Client: My target is the 50S ribosome-binding protein YggL from Vibrio, possibly just one domain of it: MKNQKSKRVRKKLFLDEFAKFGVQVKFQFDYEDAQDSELFFDDFFTFLGDQDLTFYGGHSKNDFSAVVLSQGRYTSITDKERTEIENWLNTHKLCSDVVVSEVVDLKNII

My starting design is a 68-residue minibinder: SQAELIRYIYNYRMRKATKYLSQLQADLAEAEKGDPDDAAELAFEVELTQILMENAKAQFEQNLADLQ

Predicted complex (target, then binder):
């Protein structure tokens, strides 16, 4: 077992309880065929919110790209939640080329 | 239009993020009075949220520019 660093060091280095994990989410959205693009994204936002998840990112032309993370203190997205995001997106005909990353430490991708 | 969708998503996210950041900053100010462990965690959450908001803003500006 490795020695645990002090709380002050862990805070400074964003370790353990001061680490936040997230996933990168990308997909193509078929804006051309969508009757109500805002409705799809409202449903997506509701799906994330029901899991206490949030995102930072947005849409460009036909691509959506964001980091998804848990909205809460001392909490991080889980592998189960990662899989649920991927599955939810894959059930939608307007979404294609869905890529959901492994769960990663946010300090490594911000 | 595509631009309207890009703005819709960005405005939605940033309204919620701004409200969350304001609550975190208020909680941090309170924790600094006598709960240093809580203050340390809240300071981390404030910094992380600010970084994520700045990155989202940059992406949004690039996304609009790319439509041109």

Where does it sit?

Consultant: The binder's first helix lies against an aromatic patch that includes target Phe41, Phe45 and Phe55. Its second runs from target Arg73 and Lys20 past Tyr56 to His59. All structures and outcomes here are computed, with each substitution's effect inferred from a predicted interface rather than measured.

Client: What does Gln2Glu do in the binder's first helix?

Consultant: It is predicted to impair binding. Glutamate keeps the contacts with target Tyr31 and Lys61, so the cost may lie elsewhere: binder Gln59 loses a hydrogen bond, and binder Leu67 leaves target Lys61.

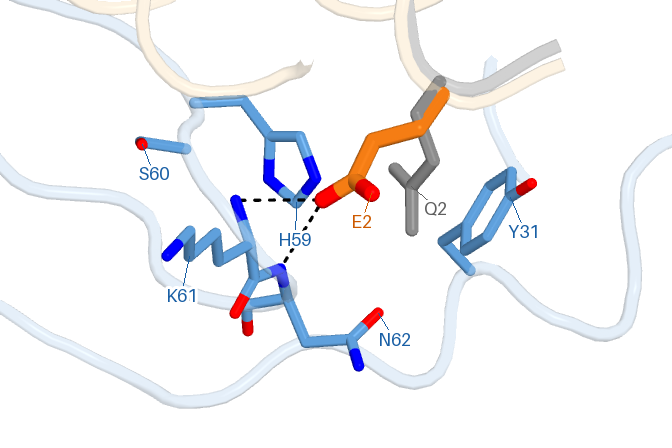
Gln2Glu is shown with the old side chain gray, the new one orange, and target residues, including Tyr31 and Lys61, blue. Only one of the repeated predictions is pictured each time, with dashes for its possible hydrogen bonds; some don't hold up in repeat predictions, and the text doesn't count them.

Client: And Leu5Val, a turn along?

Consultant: The modelled interaction gets much weaker. Leucine fits among target Phe29, Tyr31, Ser37, Phe41 and His59. Valine picks up target Ala34 but loses Phe29 and Tyr31, probably for lack of reach.

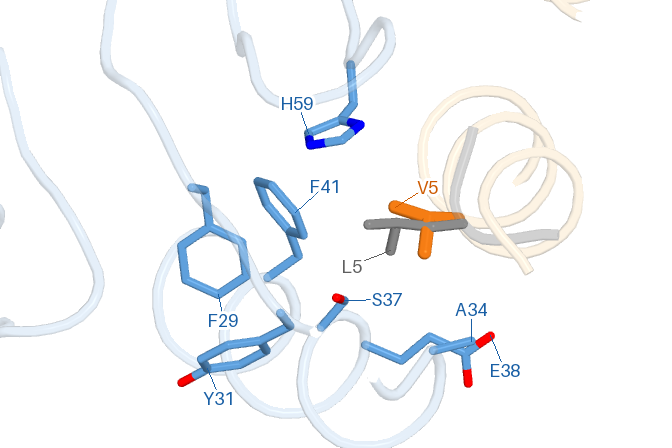
Leu5Val sits among target Phe29, Tyr31 and Phe41.

Client: What about Asn63Ile, late in the second helix?

Consultant: That variant ranks far lower. Asparagine hydrogen-bonds to the backbone of target His59. Isoleucine's side chain cannot, and it retains only the packing against target Ser60.

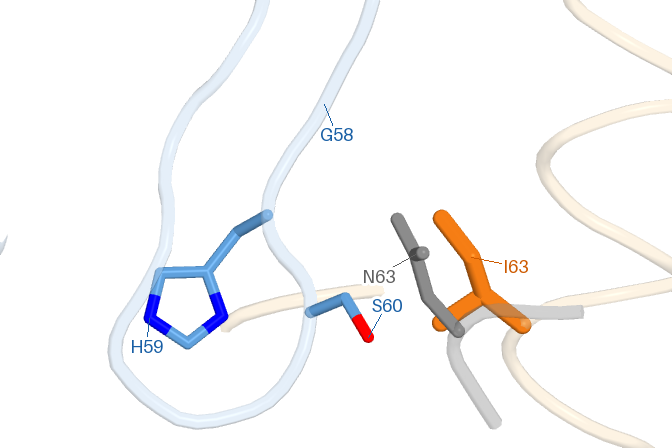
Asn63Ile appears beside target His59 and Ser60.

Client: Leu52Val, midway along that helix?

Consultant: It is expected to hurt badly. Leucine rests against target Tyr56 and Leu69, which valine may be too short to span. The variant cannot be placed reliably, so its contacts are unknown.

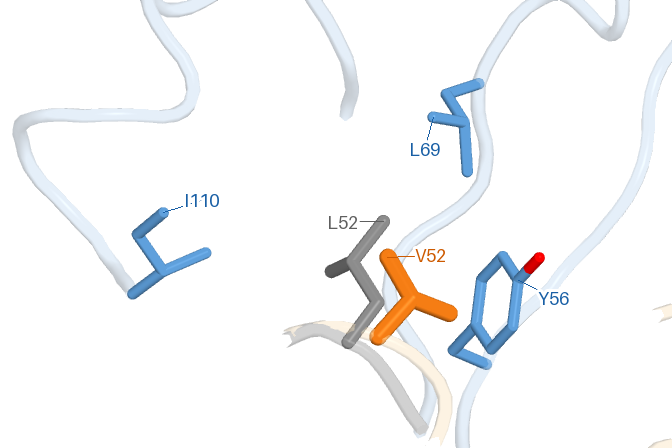
Leu52Val is overlaid on the parent's pose near target Tyr56 and Leu69.

Client: How does Ala40Met fare?

Consultant: It ranks about level. Alanine only grazes target Lys11, while methionine reaches target Lys7, Lys11 and Phe18. The added packing brings no evident benefit.

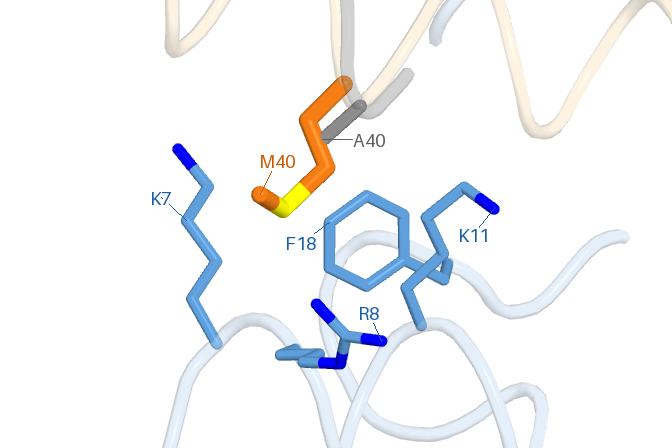
Ala40Met is drawn with target Lys7, Lys11 and Phe18.

Client: And Ala40Arg?

Consultant: Predicted binding is essentially unchanged again. Arginine finds no lasting partner, suggesting that this position is peripheral.

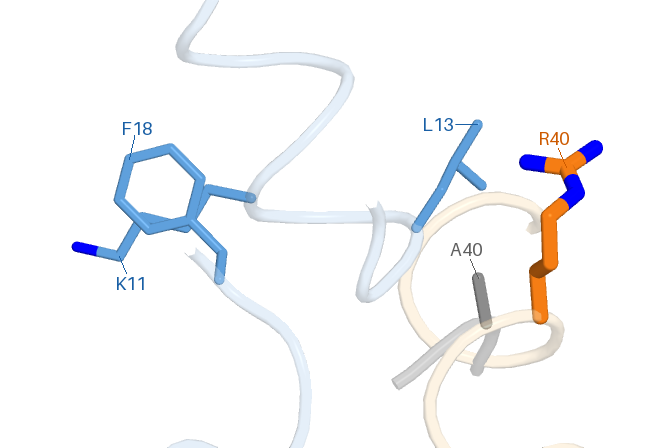
Ala40Arg appears with target Lys11, Leu13 and Phe18.

Client: What happens with Asn55Met?

Consultant: The modelled interaction holds steady. Asparagine just brushes target Ile110, and methionine settles against nothing, despite being more hydrophobic.

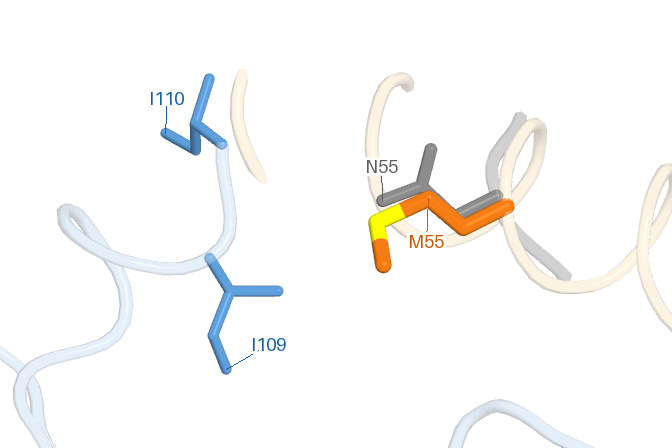
Asn55Met is shown with target Ile109 and Ile110.

Client: Back in the first helix, Leu5Phe?

Consultant: It is predicted to diminish binding sharply. The ring keeps target Ser37, Phe41 and His59 but loses Phe29 and Tyr31, and binder Gln2 lets go of target Lys61. An aromatic side chain seems the wrong shape for this spot.

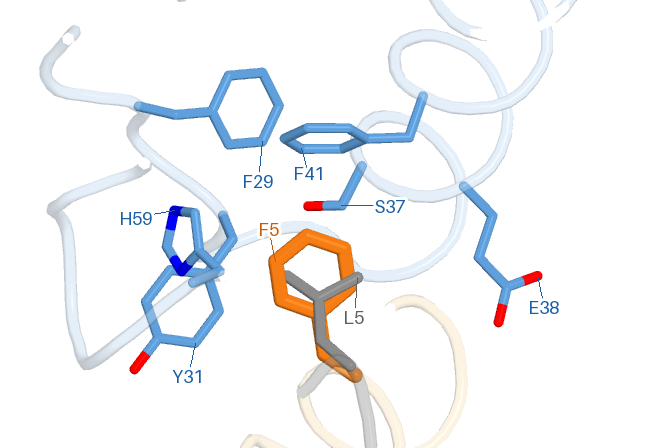
Leu5Phe is drawn among target Tyr31, Phe41 and His59.

Client: Tyr20Arg?

Consultant: This one ranks lower. Arginine keeps tyrosine's contact with target Gln71 and adds a hydrogen bond to its backbone, but brings a positive charge close to target Lys20. That repulsion, along with hydrogen bonds lost at binder Gln59, may outweigh the gain.

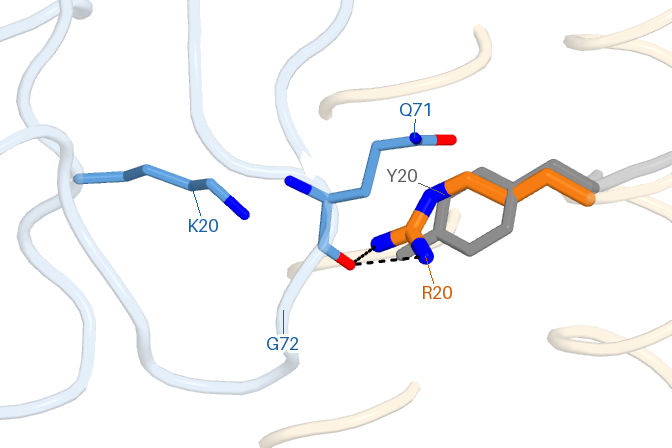
Tyr20Arg lies near target Lys20 and Gln71.

Client: What about Tyr8Lys?

Consultant: The modelled interaction becomes far weaker. Tyrosine lies against target Glu38 and Asp42, hydrogen-bonding to the latter, whereas lysine touches only Glu38. A complementary charge apparently cannot replace the ring and hydroxyl.

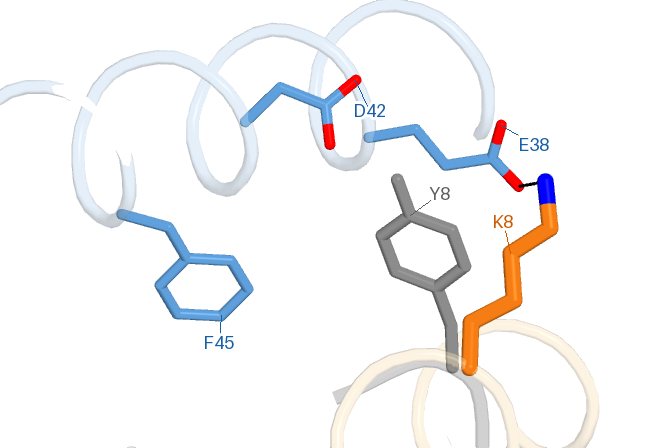
Tyr8Lys appears with target Glu38, Asp42 and Phe45.

Client: And Asn63Lys?

Consultant: It is predicted to impair binding severely, and no dependable pose emerges. Like isoleucine, lysine presumably fails to reproduce asparagine's short polar link to the backbone of target His59.

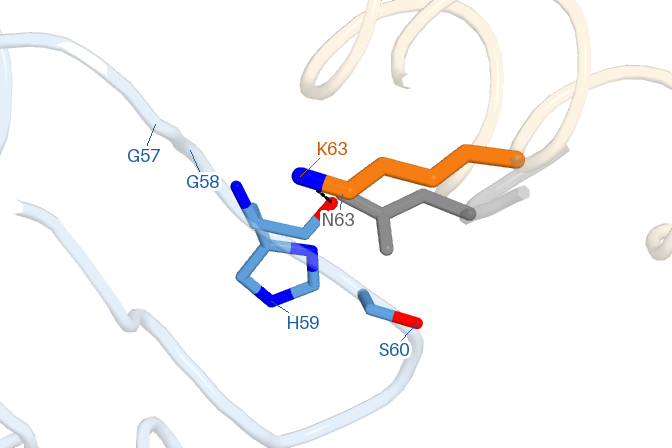
Asn63Lys is shown with target Gly58, His59 and Ser60.

Client: Asp66Glu, near the binder's end?

Consultant: The ranking hardly moves. Aspartate skims target Ser60, and the longer glutamate makes no consistent contact.

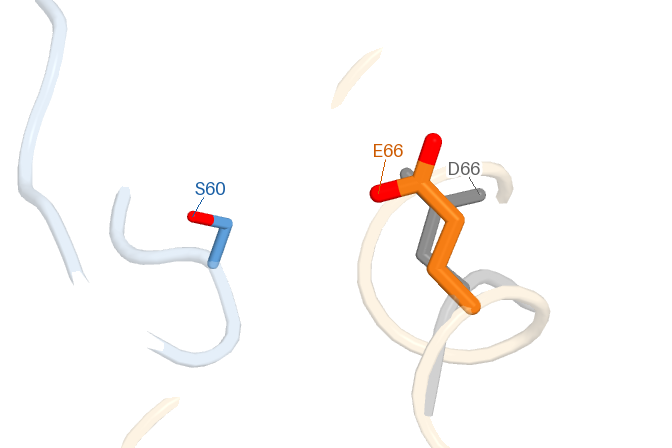
Asp66Glu is drawn with target Ser60.

Client: What does Tyr12Trp do?

Consultant: It makes little predicted difference. Both rings lie on target Phe45 and Phe55, so the extra bulk reaches no new partner.

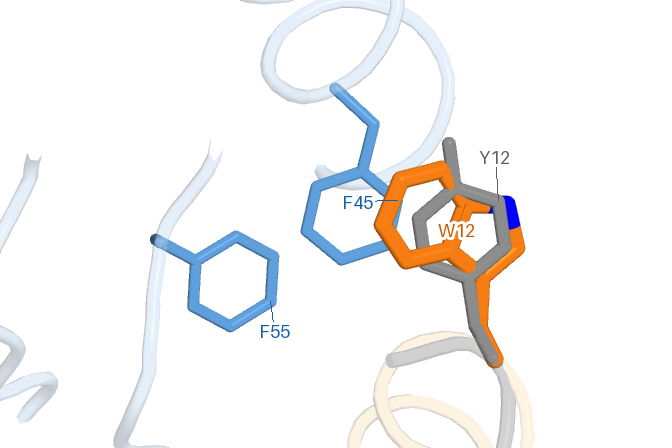
Tyr12Trp faces target Phe45 and Phe55.

Client: And Leu5Arg?

Consultant: That variant ranks far lower. Arginine keeps target Tyr31 and bonds to the backbone of target Lys61, but gives up leucine's other packing. Its charge probably suits this largely aromatic pocket poorly.

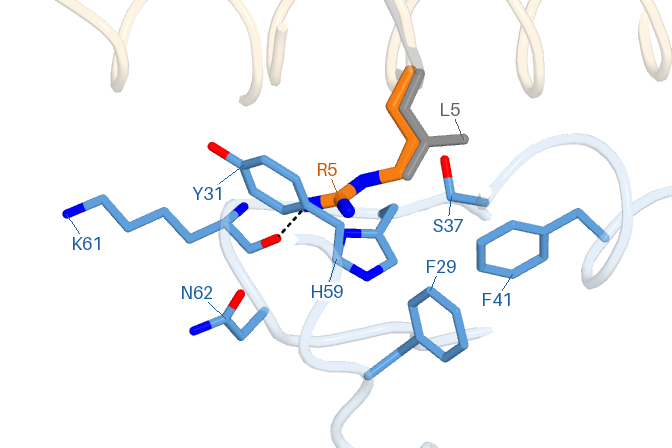
Leu5Arg appears with target Tyr31, Phe41 and Lys61.

Client: Glu45Ala, in the second helix?

Consultant: It is expected to hurt. Alanine touches target Arg73, but that apparently does not repay the loss of glutamate's salt bridge to target Lys20.

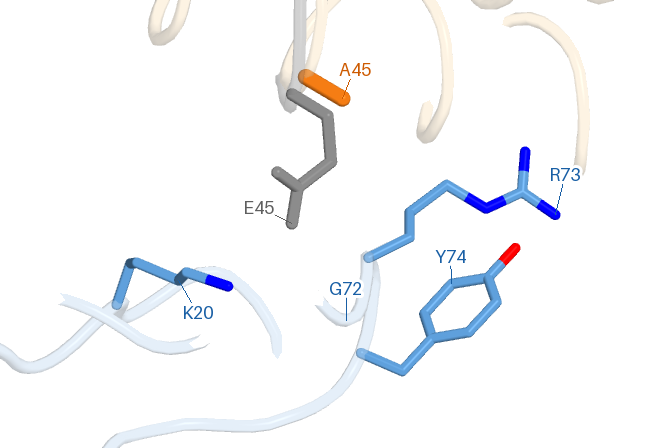
Glu45Ala is shown near target Lys20 and Arg73.

Client: Glu41Tyr, a turn earlier?

Consultant: It is predicted to improve binding, and this variant becomes the parent sequence. Glutamate forms a salt bridge with target Arg73 and touches Tyr74. Tyrosine gives up the bridge, packs against target Lys11, Phe18 and Tyr74, and hydrogen-bonds to the Tyr74 backbone. Binder Asp27 now pairs with target Arg73, which may offset the loss.

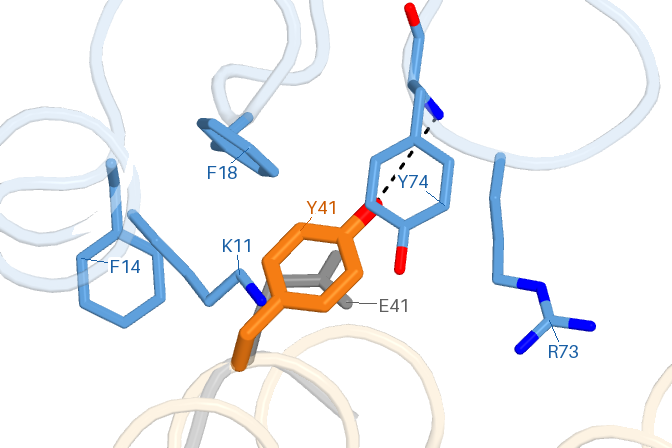
Glu41Tyr is drawn with target Phe18, Arg73 and Tyr74, the old binder overlaid on the new pose.

Client: On that parent, what about Tyr12His?

Consultant: The modelled interaction gets stronger, so the substitution is kept. Local contacts don't explain it, since histidine holds target Phe45 but loses Phe55. The smaller ring may let other residues settle: binder Arg13 now meets target Phe45, and binder Ala56 meets target Tyr56.

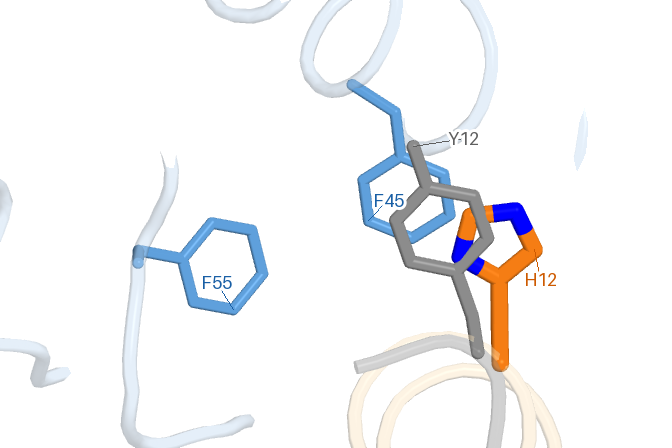
Tyr12His appears beside target Phe45 and Phe55.

Client: And adding Arg13Ser next door?

Consultant: It is predicted to boost binding and joins the parent sequence. Arginine lies on target Phe45 and Phe55 and hydrogen-bonds to Thr54. Serine keeps only Phe55, but bonds to its backbone. Binder His12 also reaches that residue, and binder Lys16 bonds to the backbone of target Leu53, suggesting a closer fit.

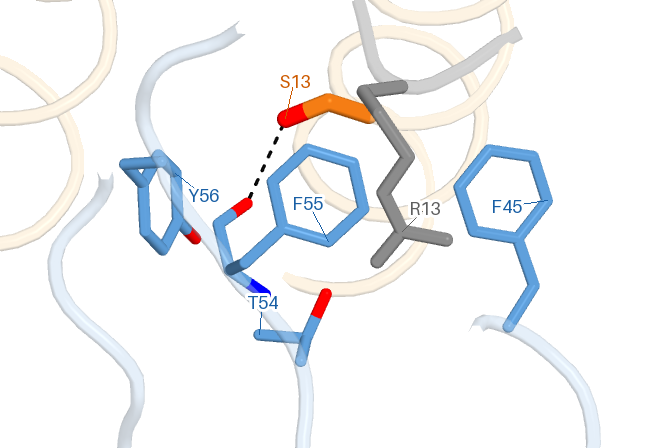
Arg13Ser is shown with target Phe45, Thr54 and Phe55.

Client: What about Asp66Tyr?

Consultant: It ranks about the same and is not carried forward. Tyrosine trades a glancing contact with target Ser60 for packing on target Lys61, to no apparent advantage.

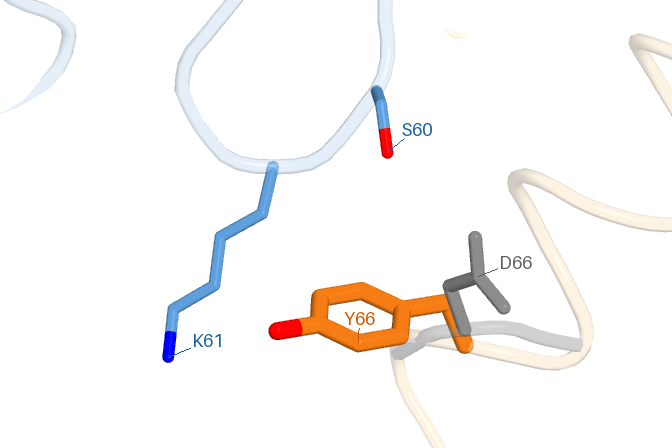
Asp66Tyr lies near target Ser60 and Lys61.

Client: Which design comes out best overall?

Consultant: The one combining Glu41Tyr, Tyr12His and Arg13Ser. It ranks far above the start, and its interface is predicted with confidence: SQAELIRYIYNHSMRKATKYLSQLQADLAEAEKGDPDDAAYLAFEVELTQILMENAKAQFEQNLADLQ

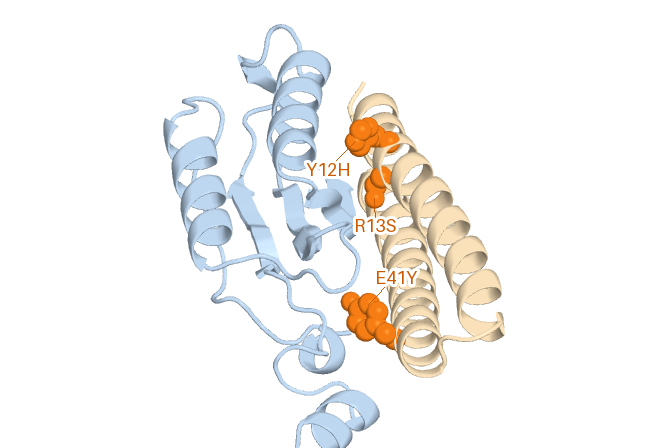
The final complex shows the target in pale blue and the binder in pale orange, with binder His12, Ser13 and Tyr41 as orange spheres.

Client: So what does this target want from a binder?

Consultant: The predictions favor leucine at binder positions 5 and 52, against target Phe41 and Tyr56 respectively. They also favor side chains that hydrogen-bond to the target's backbone: binder Ser13 to Phe55, Tyr41 to Tyr74, and Asn63 to His59. Keep binder Tyr8 beside target Asp42 and binder Glu45 paired with target Lys20. At binder position 12, compact histidine is preferred to larger rings.

They argue against valine at either leucine, phenylalanine or arginine at binder position 5, lysine at 8, arginine at 20, alanine at 45, and isoleucine or lysine at 63. Binder positions 40, 55 and 66 tolerate the substitutions tried, but extra contact at the rim brings no predicted gain.